# Designing a minibinder for an Aeromonas surface-adhesin E family protein

Target sequence: MTYKSLFIGLLAVFLSGCAGVKQDEPLPKGYSLASSNDSMDTYFVKPDSWFYKGNENVRQLEVVKTLKKEDEVEGHKFIAIKTKYVFDCENKNKYTKIPSGFFDNKYAIGKPVVPFPFSSSRWLFAKDGSSEGVMWDVLCVQLMAEVNAKS

Starting binder: NEELKDLIEELKELMKNPENIEKAFIELKFWLITNDDDEDEDDEEYEEDMEELEELMEEIQKKYWKEKKKKQ

A model of the two together, with the target as the first chain:
């Protein structure tokens, strides 16, 4: 309960641009700390456009996971991965993940050291109350109201 | 559960062709990092699927390192 309420609050503050959850270190522009555990930190990254490929009914958000300990894949050391989450606002909780790859810097900036080798993704349905379900609601329901009001 | 089952099926398909071992290894590592917060651990079906994934992980790792040694 508290975890899910905090997660919803973080997304809402991130989208509005108002004061967010307290952070102990400076973050790159557009980054917000979404969660942290013993293995990694998770950041939400504000995209240049909320619309995926210009489609106002399909929203996007990038998520960066930064490991507490450096790992290795294909002989390259990495510390972060970046994934684009894409939400179909015409179908409740429908989303997909589009990975970018593995990065040698904490915030997954620039080109990955190991790109993700697959170009296809599968549509999934999030459970209500899951992290992805909360993302869908914020991006498709709450953000939709603000976007429509401004256009 | 559906995402885990889909992963297992995709890894098995990739493993049919040795050229895909590196891709299987990459996909596996990516999934483990993105799903380390899965909270369905008390589900018997999930545990059975995780056991199957662990067996695939061992096979993928063995073949990946074998392939890497050949290319050195």
């Amino acid at each position: 309960m508290t975890y899910k309420s905090l997660f919803i609050g973080l997304l809402a503050v991130f989208l509005s641009g108002c004061a967010g959850v307290k952070q102990d270190e400076p973050l790159p522009k557009g980054y917000s700390l979404a969660s942290s555990n013993d293995s990694m930190d998770t950041y939400f990254v504000k995209p240049d456009s909320w619309f995926y490929k210009g489609n106002e009914n399909v929203r996007q958000l990038e998520v960066v996971k930064t490991l507490k300990k450096e790992d290795e894949v294909e002989g390259h050391k990495f510390i972060a991965i970046k994934t684009k989450y894409v939400f179909d606002c015409e179908n409740k909780n429908k989303y997909t993940k589009i990975p970018s790859g593995f990065f040698d810097n904490k915030y997954a900036i620039g080109k990955p050291v190991v790109p993700f080798p697959f170009s296809s993704s599968r549509w999934l349905f999030a459970k209500d109350g899951s992290s992805e379900g909360v993302m869908w609601d914020v991006l498709c329901v709450q953000l939709m109201a603000e976007v429509n009001a401004k256009s | 559960n559906e995402e885990l089952k889909d992963l297992i099926e995709e890894l098995k398909e990739l493993m049919k062709n040795p050229e895909n071992i590196e891709k299987a290894f990459i996909e596996l590592k990516f999934w483990l990092i993105t799903n380390d917060d899965d909270e369905d651990e008390d589900d018997e079906e999930y545990e059975e699927d995780m056991e199957e994934l662990e067996e695939l992980m061992e096979e993928i790792q063995k073949k990946y390192w074998k392939e890497k040694k050949k290319k050195q």

Every structure and binding outcome here is a computational prediction, not a measurement.

## 1. What do Asp6 to Ala, Lys29 to Asp and Ile33 to Ala do to the binder?

The predicted effect is negative. In the starting binder, which remains the working design, Asp6 on helix 1 forms a salt bridge with target Arg122. On helix 2, Lys29 pairs with target Asp71, and Ile33 rests against a greasy patch including target Leu67, Phe78 and Ile81. The variant cannot be placed reliably, but charge reversal and lost packing are plausible causes.

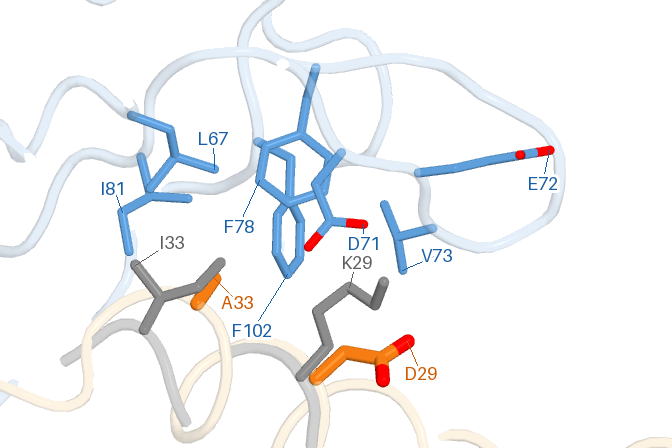
Ile33 to Ala and Lys29 to Asp near target Asp71, Phe78 and Ile81, with old side chains gray, new ones orange and target residues blue. Here and below, any dashes link polar atoms that lie close in one sampled model; some don't hold up in repeat predictions, and the text doesn't count them.

## 2. How does the binder fare with Lys23 to Asp, Ile33 to Ala and Asp36 to Glu?

It is inferior by the score. Lys23 on helix 2 originally touches target Pro117, and Asp36 in the following loop touches target Met40. The new binding position is uncertain; shrinking Ile33 is again a suspect, though never tested alone.

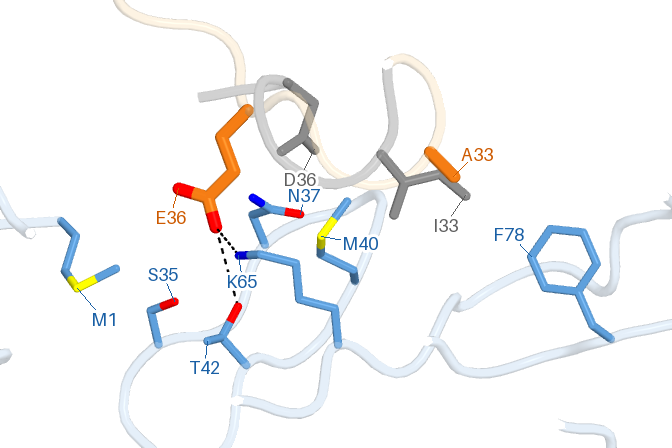
Ile33 to Ala and Asp36 to Glu near target Met40, Lys65 and Phe78.

## 3. What follows from Glu27 to Phe and Ile33 to Phe?

The pair is predicted to be damaging. On helix 2, Glu27 lies against target Phe116. Aromatic rings might suit such hydrophobic surroundings, but no dependable complex emerges. Phe33 may be too bulky for its site.

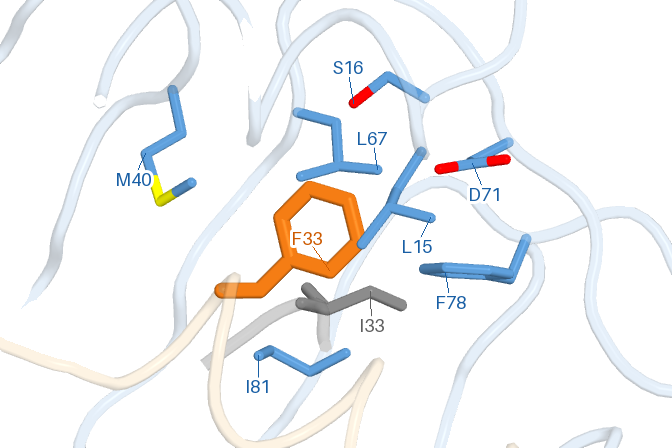
Ile33 to Phe near target Leu67, Phe78 and Ile81.

## 4. What about Phe30 to Tyr, Ile33 to Val and Asp38 to Glu?

The predicted effect is strongly positive, and this becomes the working design. On helix 2, Tyr30 keeps the ring's contacts with target Ile81, Pro99 and Phe116, and its hydroxyl can now hydrogen-bond to target Thr83. Val33 retains only target Ile81, while binder Thr34 gains target Lys65 and Ile81. Loop position 38 has no lasting contact before or after. The helix may seat better, but no swap can be credited alone.

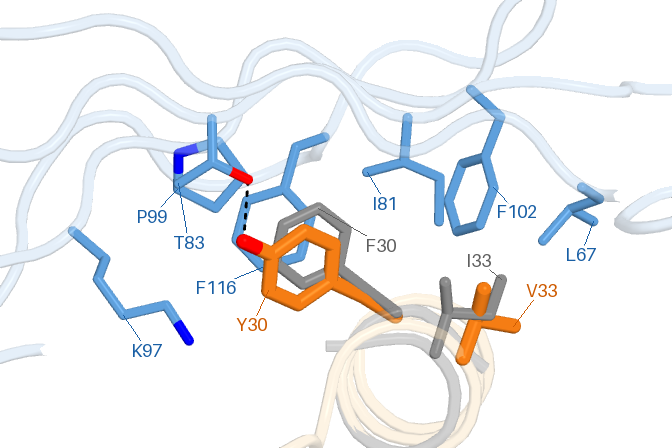
Phe30 to Tyr and Ile33 to Val near target Ile81, Thr83 and Phe116.

## 5. How do Glu2 to Val, Lys23 to Arg and Ile26 to Arg compare?

They are inferior by the score. On helix 1, Val2 loses Glu2's hydrogen bond to the backbone of target Phe125. Arg23 shifts from target Pro117 to Phe118. In helix 2, Arg26 gains a salt bridge with target Glu74 but gives up isoleucine's packing on target Phe102 and Pro117, possibly a poor trade.

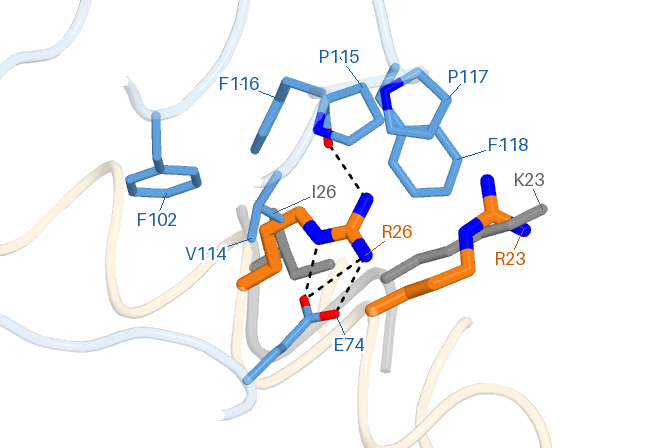
Ile26 to Arg and Lys23 to Arg near target Glu74, Phe102 and Phe118.

## 6. What happens with Glu2 to Val and Tyr30 to Ala?

This step is predicted to be severely damaging, and the binder's placement becomes uncertain. Alanine has neither the ring that covers target Ile81, Pro99 and Phe116 nor the hydroxyl that reaches target Thr83. That is the likelier cause, although Val2 may contribute.

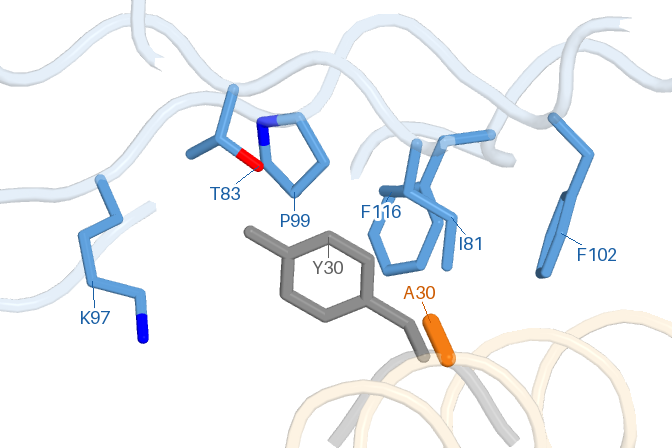
Tyr30 to Ala near target Ile81, Thr83, Pro99 and Phe116.

## 7. What comes of Asp6 to Ser and Ile26 to Arg?

The predicted effect is negative. Ser6 replaces the salt bridge to target Arg122 with hydrogen bonds. Arg26 again leaves target Phe102 and Pro117 and pairs with target Glu74, which loses its hydrogen bond from Tyr64 on binder helix 3. Two setbacks with Arg26 suggest that this position prefers hydrophobic packing.

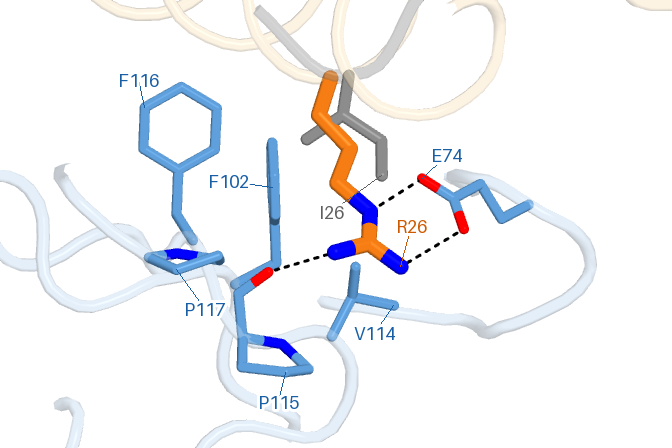
Ile26 to Arg near target Glu74, Phe102 and Pro117.

## 8. How do Glu10 to Pro, Leu14 to Phe and Lys29 to Ser play out?

The variant is far inferior by the score and has no trustworthy bound arrangement. Positions 10 and 14 make no persistent target contact beforehand, but proline could disrupt helix 1. Ser29 lacks both lysine's charge for target Asp71 and its long stem for target Val73, Phe78 and Phe102.

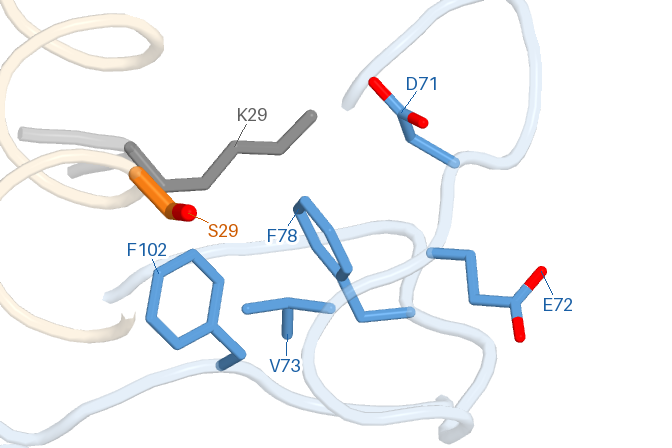
Lys29 to Ser near target Asp71, Val73, Phe78 and Phe102.

## 9. What results from Lys23 to Tyr, Glu27 to Tyr and Asp37 to Asn?

These swaps are predicted to be tolerated, without a gain, so the working design stands. The tyrosines keep their respective contacts with target Pro117 and Phe116, and both add target Phe118. In the binder's loop, Asn37 removes a negative charge near target Glu132. The contacts do not explain why no benefit follows.

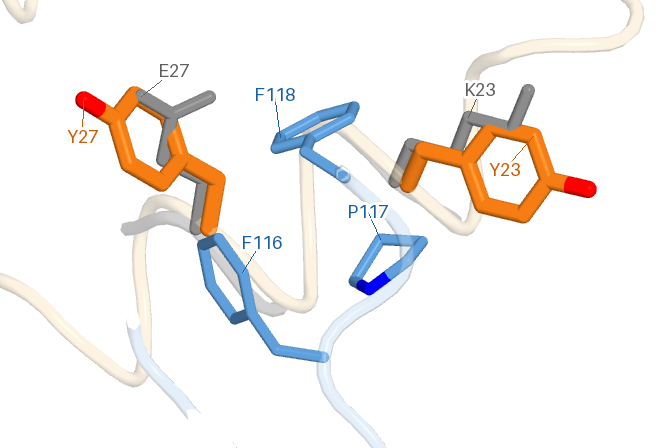
Glu27 to Tyr and Lys23 to Tyr near target Phe116, Pro117 and Phe118.

## 10. What is the effect of Val33 to Ala and Asp36 to Glu?

The predicted effect is negative. Ala33 only grazes target Ile81, where valine packs. Glu36 preserves aspartate's salt bridge with target Lys65 and adds a hydrogen bond to target Thr42, so lost hydrophobic bulk seems the likelier problem. Binder Tyr64 also leaves target Glu74.

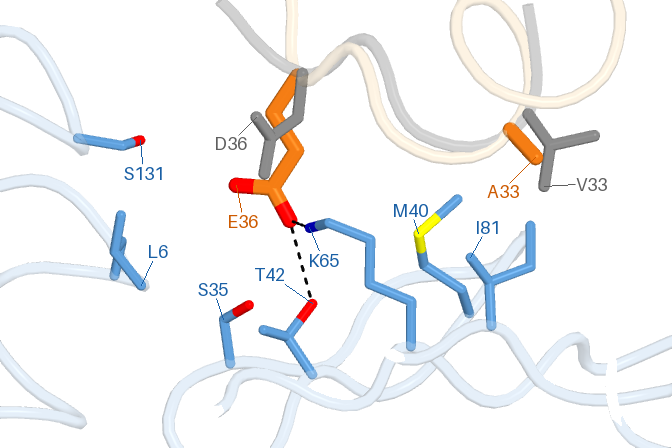
Val33 to Ala and Asp36 to Glu near target Thr42, Lys65 and Ile81.

## 11. How does the design respond to Thr34 to Ile and Asp37 to Leu?

The pair is predicted to be highly damaging. Ile34 on helix 2 touches target Lys65 and Ile81 just as threonine does, and Leu37 has no stable partner. Binder Glu39 loses a salt bridge with target Lys127, but the contacts do not readily account for so large a drop.

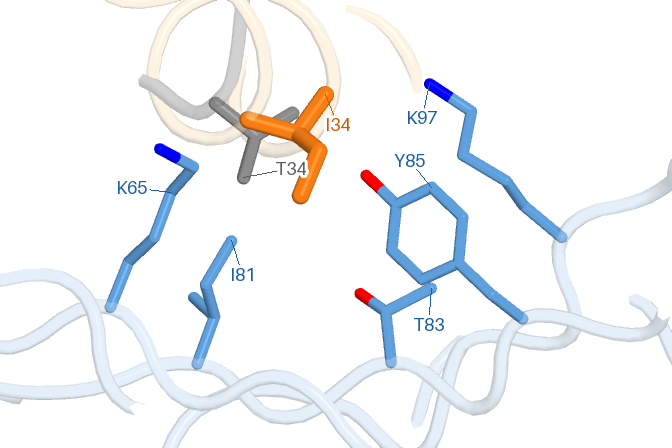
Thr34 to Ile near target Lys65 and Ile81.

## 12. Where do Glu2 to Leu and Lys68 to Ala leave the binder?

It is inferior by the score. Leu2 loses glutamate's contacts with target Leu124 and Phe125, and Ala68 on helix 3 forfeits a salt bridge with target Glu74. Binder Asp6 also separates from target Arg122, suggesting that helix 1 sits less securely.

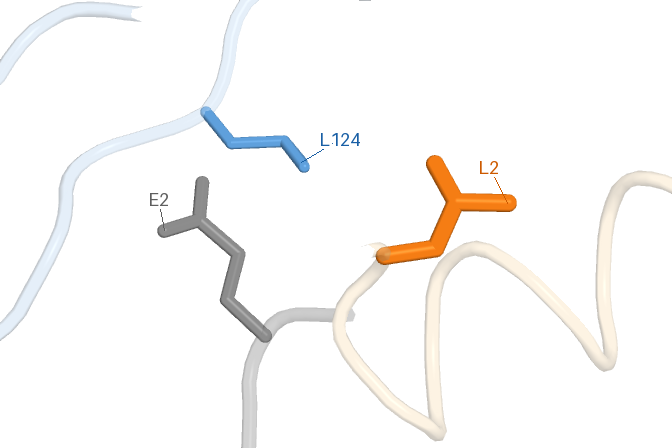
Glu2 to Leu near target Leu124, with the old binder overlaid on the new pose.

## 13. What do Thr34 to Glu, Asp37 to Lys and Tyr64 to Ala bring?

The predicted effect is neutral, and the swaps are not kept. Glu34 trades packing on target Lys65 and Ile81 for a salt bridge with target Lys97. Lys37 just brushes target Asn37, and Ala64 loses the hydrogen bond to target Glu74. Gains and losses may cancel, and Tyr64 appears replaceable here.

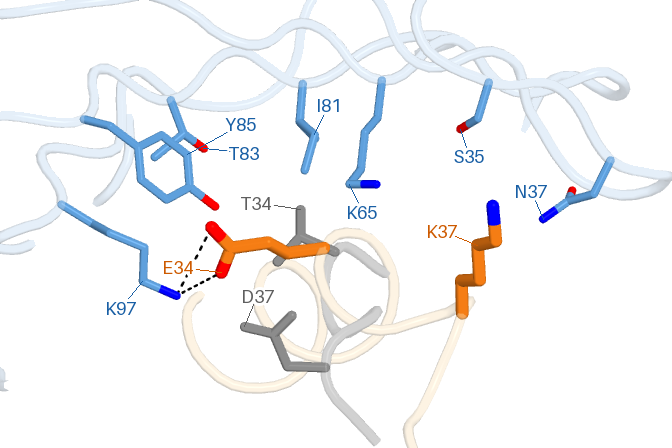
Thr34 to Glu and Asp37 to Lys near target Asn37, Lys65 and Lys97.

## 14. What changes with Glu22 to Arg and Glu27 to Asn?

This step is predicted to be advantageous and becomes the working design. On helix 2, Glu22 sits near the like-charged target Glu74, whereas Arg22 forms a salt bridge with it. Asn27 stays against target Phe116, which binder Ile26 now also reaches. Turning repulsion into attraction probably helps, though the swaps are not tested separately.

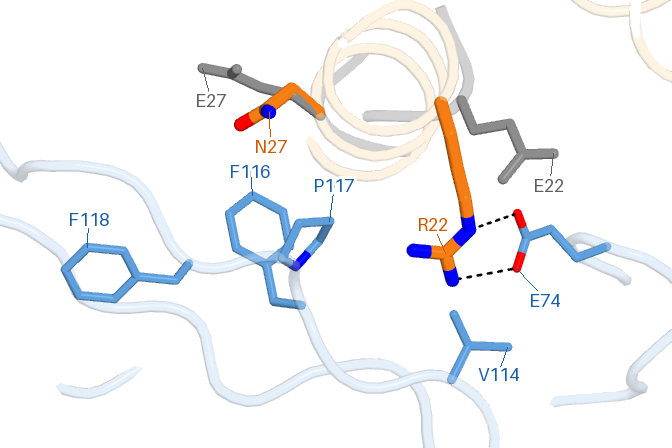
Glu22 to Arg and Glu27 to Asn near target Glu74 and Phe116.

## 15. How do Asn1 to Ser, Glu2 to Ile and Glu10 to Lys turn out?

The variant is superior by the score, and all three swaps carry forward. Position 1 stays clear of the target. Ile2 keeps a contact with target Leu124, which suits its hydrophobic side chain, but loses target Phe125. Lys10 gives up a salt bridge that Glu10 now makes with target Arg122. Binder Lys23 gains a hydrogen bond to target Phe118's backbone, yet the improvement has no clear explanation.

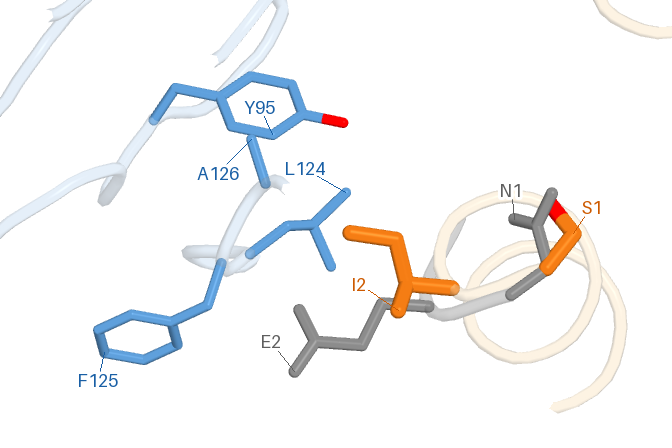
Glu2 to Ile and Asn1 to Ser near target Leu124 and Phe125.

## 16. What about Arg22 to Lys and Lys23 to Pro?

Both together are predicted to be tolerated, and the working design is unchanged. Lys22 keeps the salt bridge with target Glu74, suggesting that either positive side chain serves. Pro23 still touches target Pro117 but loses the hydrogen bond to target Phe118.

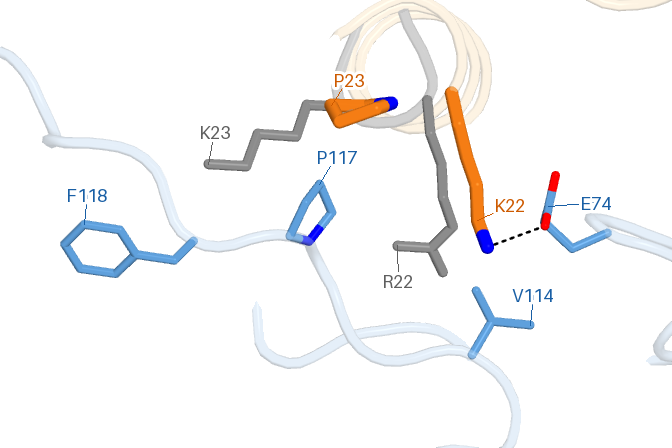
Arg22 to Lys and Lys23 to Pro near target Glu74, Pro117 and Phe118.

## 17. What follows from Glu3 to Ala, Glu9 to Asp and Ile26 to Ala?

The predicted effect is strongly negative. On helix 1, Ala3 loses a hydrogen bond to target Tyr95 and a salt bridge with target Lys97, while Asp9 preserves the pairing with target Arg122. Ala26 keeps target Phe116 but loses Glu74, Phe102 and Pro117. Either alanine could be responsible.

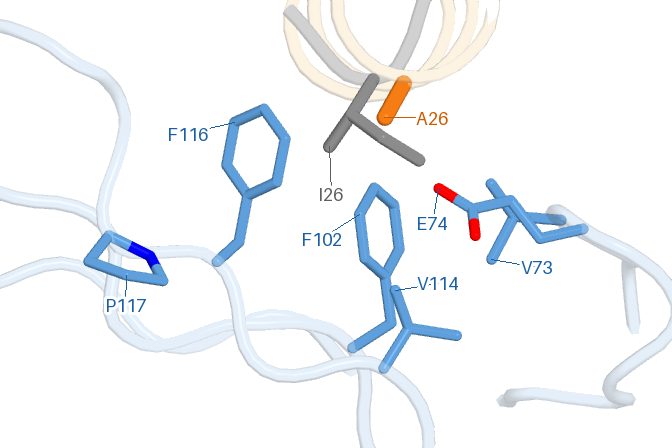
Ile26 to Ala near target Glu74, Phe102, Phe116 and Pro117.

## 18. How does the binder do with Lys29 to His, Asp36 to Leu and Tyr64 to His?

These swaps are predicted to be damaging. His29 still touches target Val73 and Phe102 but loses target Asp71, Glu72 and Phe78. Leu36 exchanges the salt bridge with target Lys65 for packing on target Met40. His64 maintains the hydrogen bond to target Glu74, so the lost charge pairs are likelier causes.

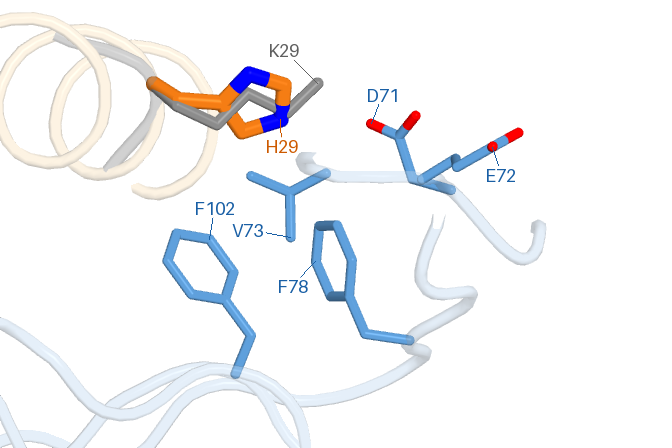
Lys29 to His near target Asp71, Val73, Phe78 and Phe102.

## 19. What happens with Ile2 to Phe, Glu3 to Asn and Glu38 to Gly?

The result is inferior by the score. Phe2 leaves target Leu124, and neutral Asn3 loses the bonds to target Tyr95 and Lys97. Gly38 removes a negative charge near target Glu132, but that apparently cannot offset the looser hold of helix 1.

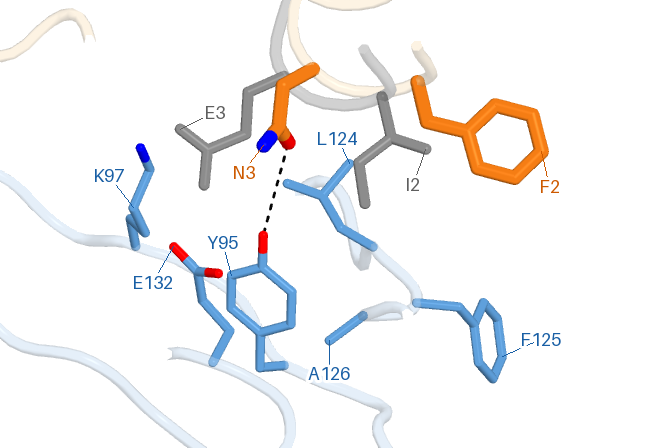
Glu3 to Asn and Ile2 to Phe near target Tyr95, Lys97 and Leu124.

## What this target wants from a binder

The best design combines steps 4, 14 and 15. It is far superior to the start by the score, with a confidently predicted interface.

Final binder: SIELKDLIEKLKELMKNPENIRKAFINLKYWLVTNDDEEDEDDEEYEEDMEELEELMEEIQKKYWKEKKKKQ

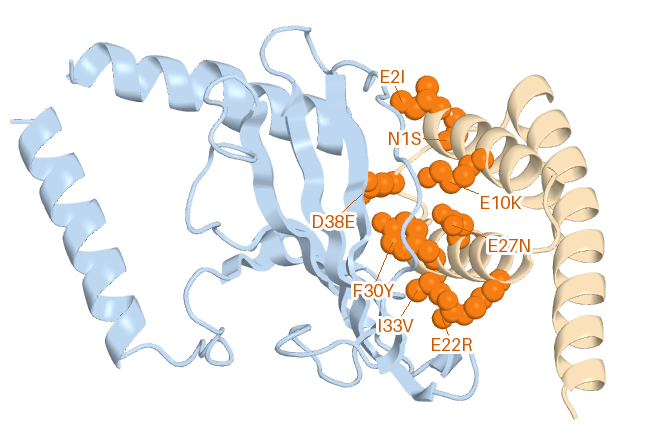
The final complex, with the target pale blue, the binder pale orange and side chains that differ from the start as orange spheres.

Since swaps always come in groups, individual preferences are inferences. The predictions favor an interface centered on binder helix 2: hydrophobic Ile26 against target Phe102, Phe116 and Pro117; Tyr30, with a ring for packing and a hydroxyl for target Thr83; and compact Val33 against target Leu67, Phe78 and Ile81.

Around this core, they favor complementary charges: Arg or Lys at 22 for target Glu74, Lys29 for target Asp71, and Asp36 for target Lys65. Helix 1 supplies Glu3 for target Lys97, Asp6 and Glu9 for target Arg122, and Ile2 against target Leu124. Binder positions 23, 27 and 64 appear more permissive.

The predictions argue against alanine at 26, 30 or 33, arginine at 26, phenylalanine at 33, proline within helix 1, combining Ile34 with Leu37, and removing the charges at 3, 6 or 29.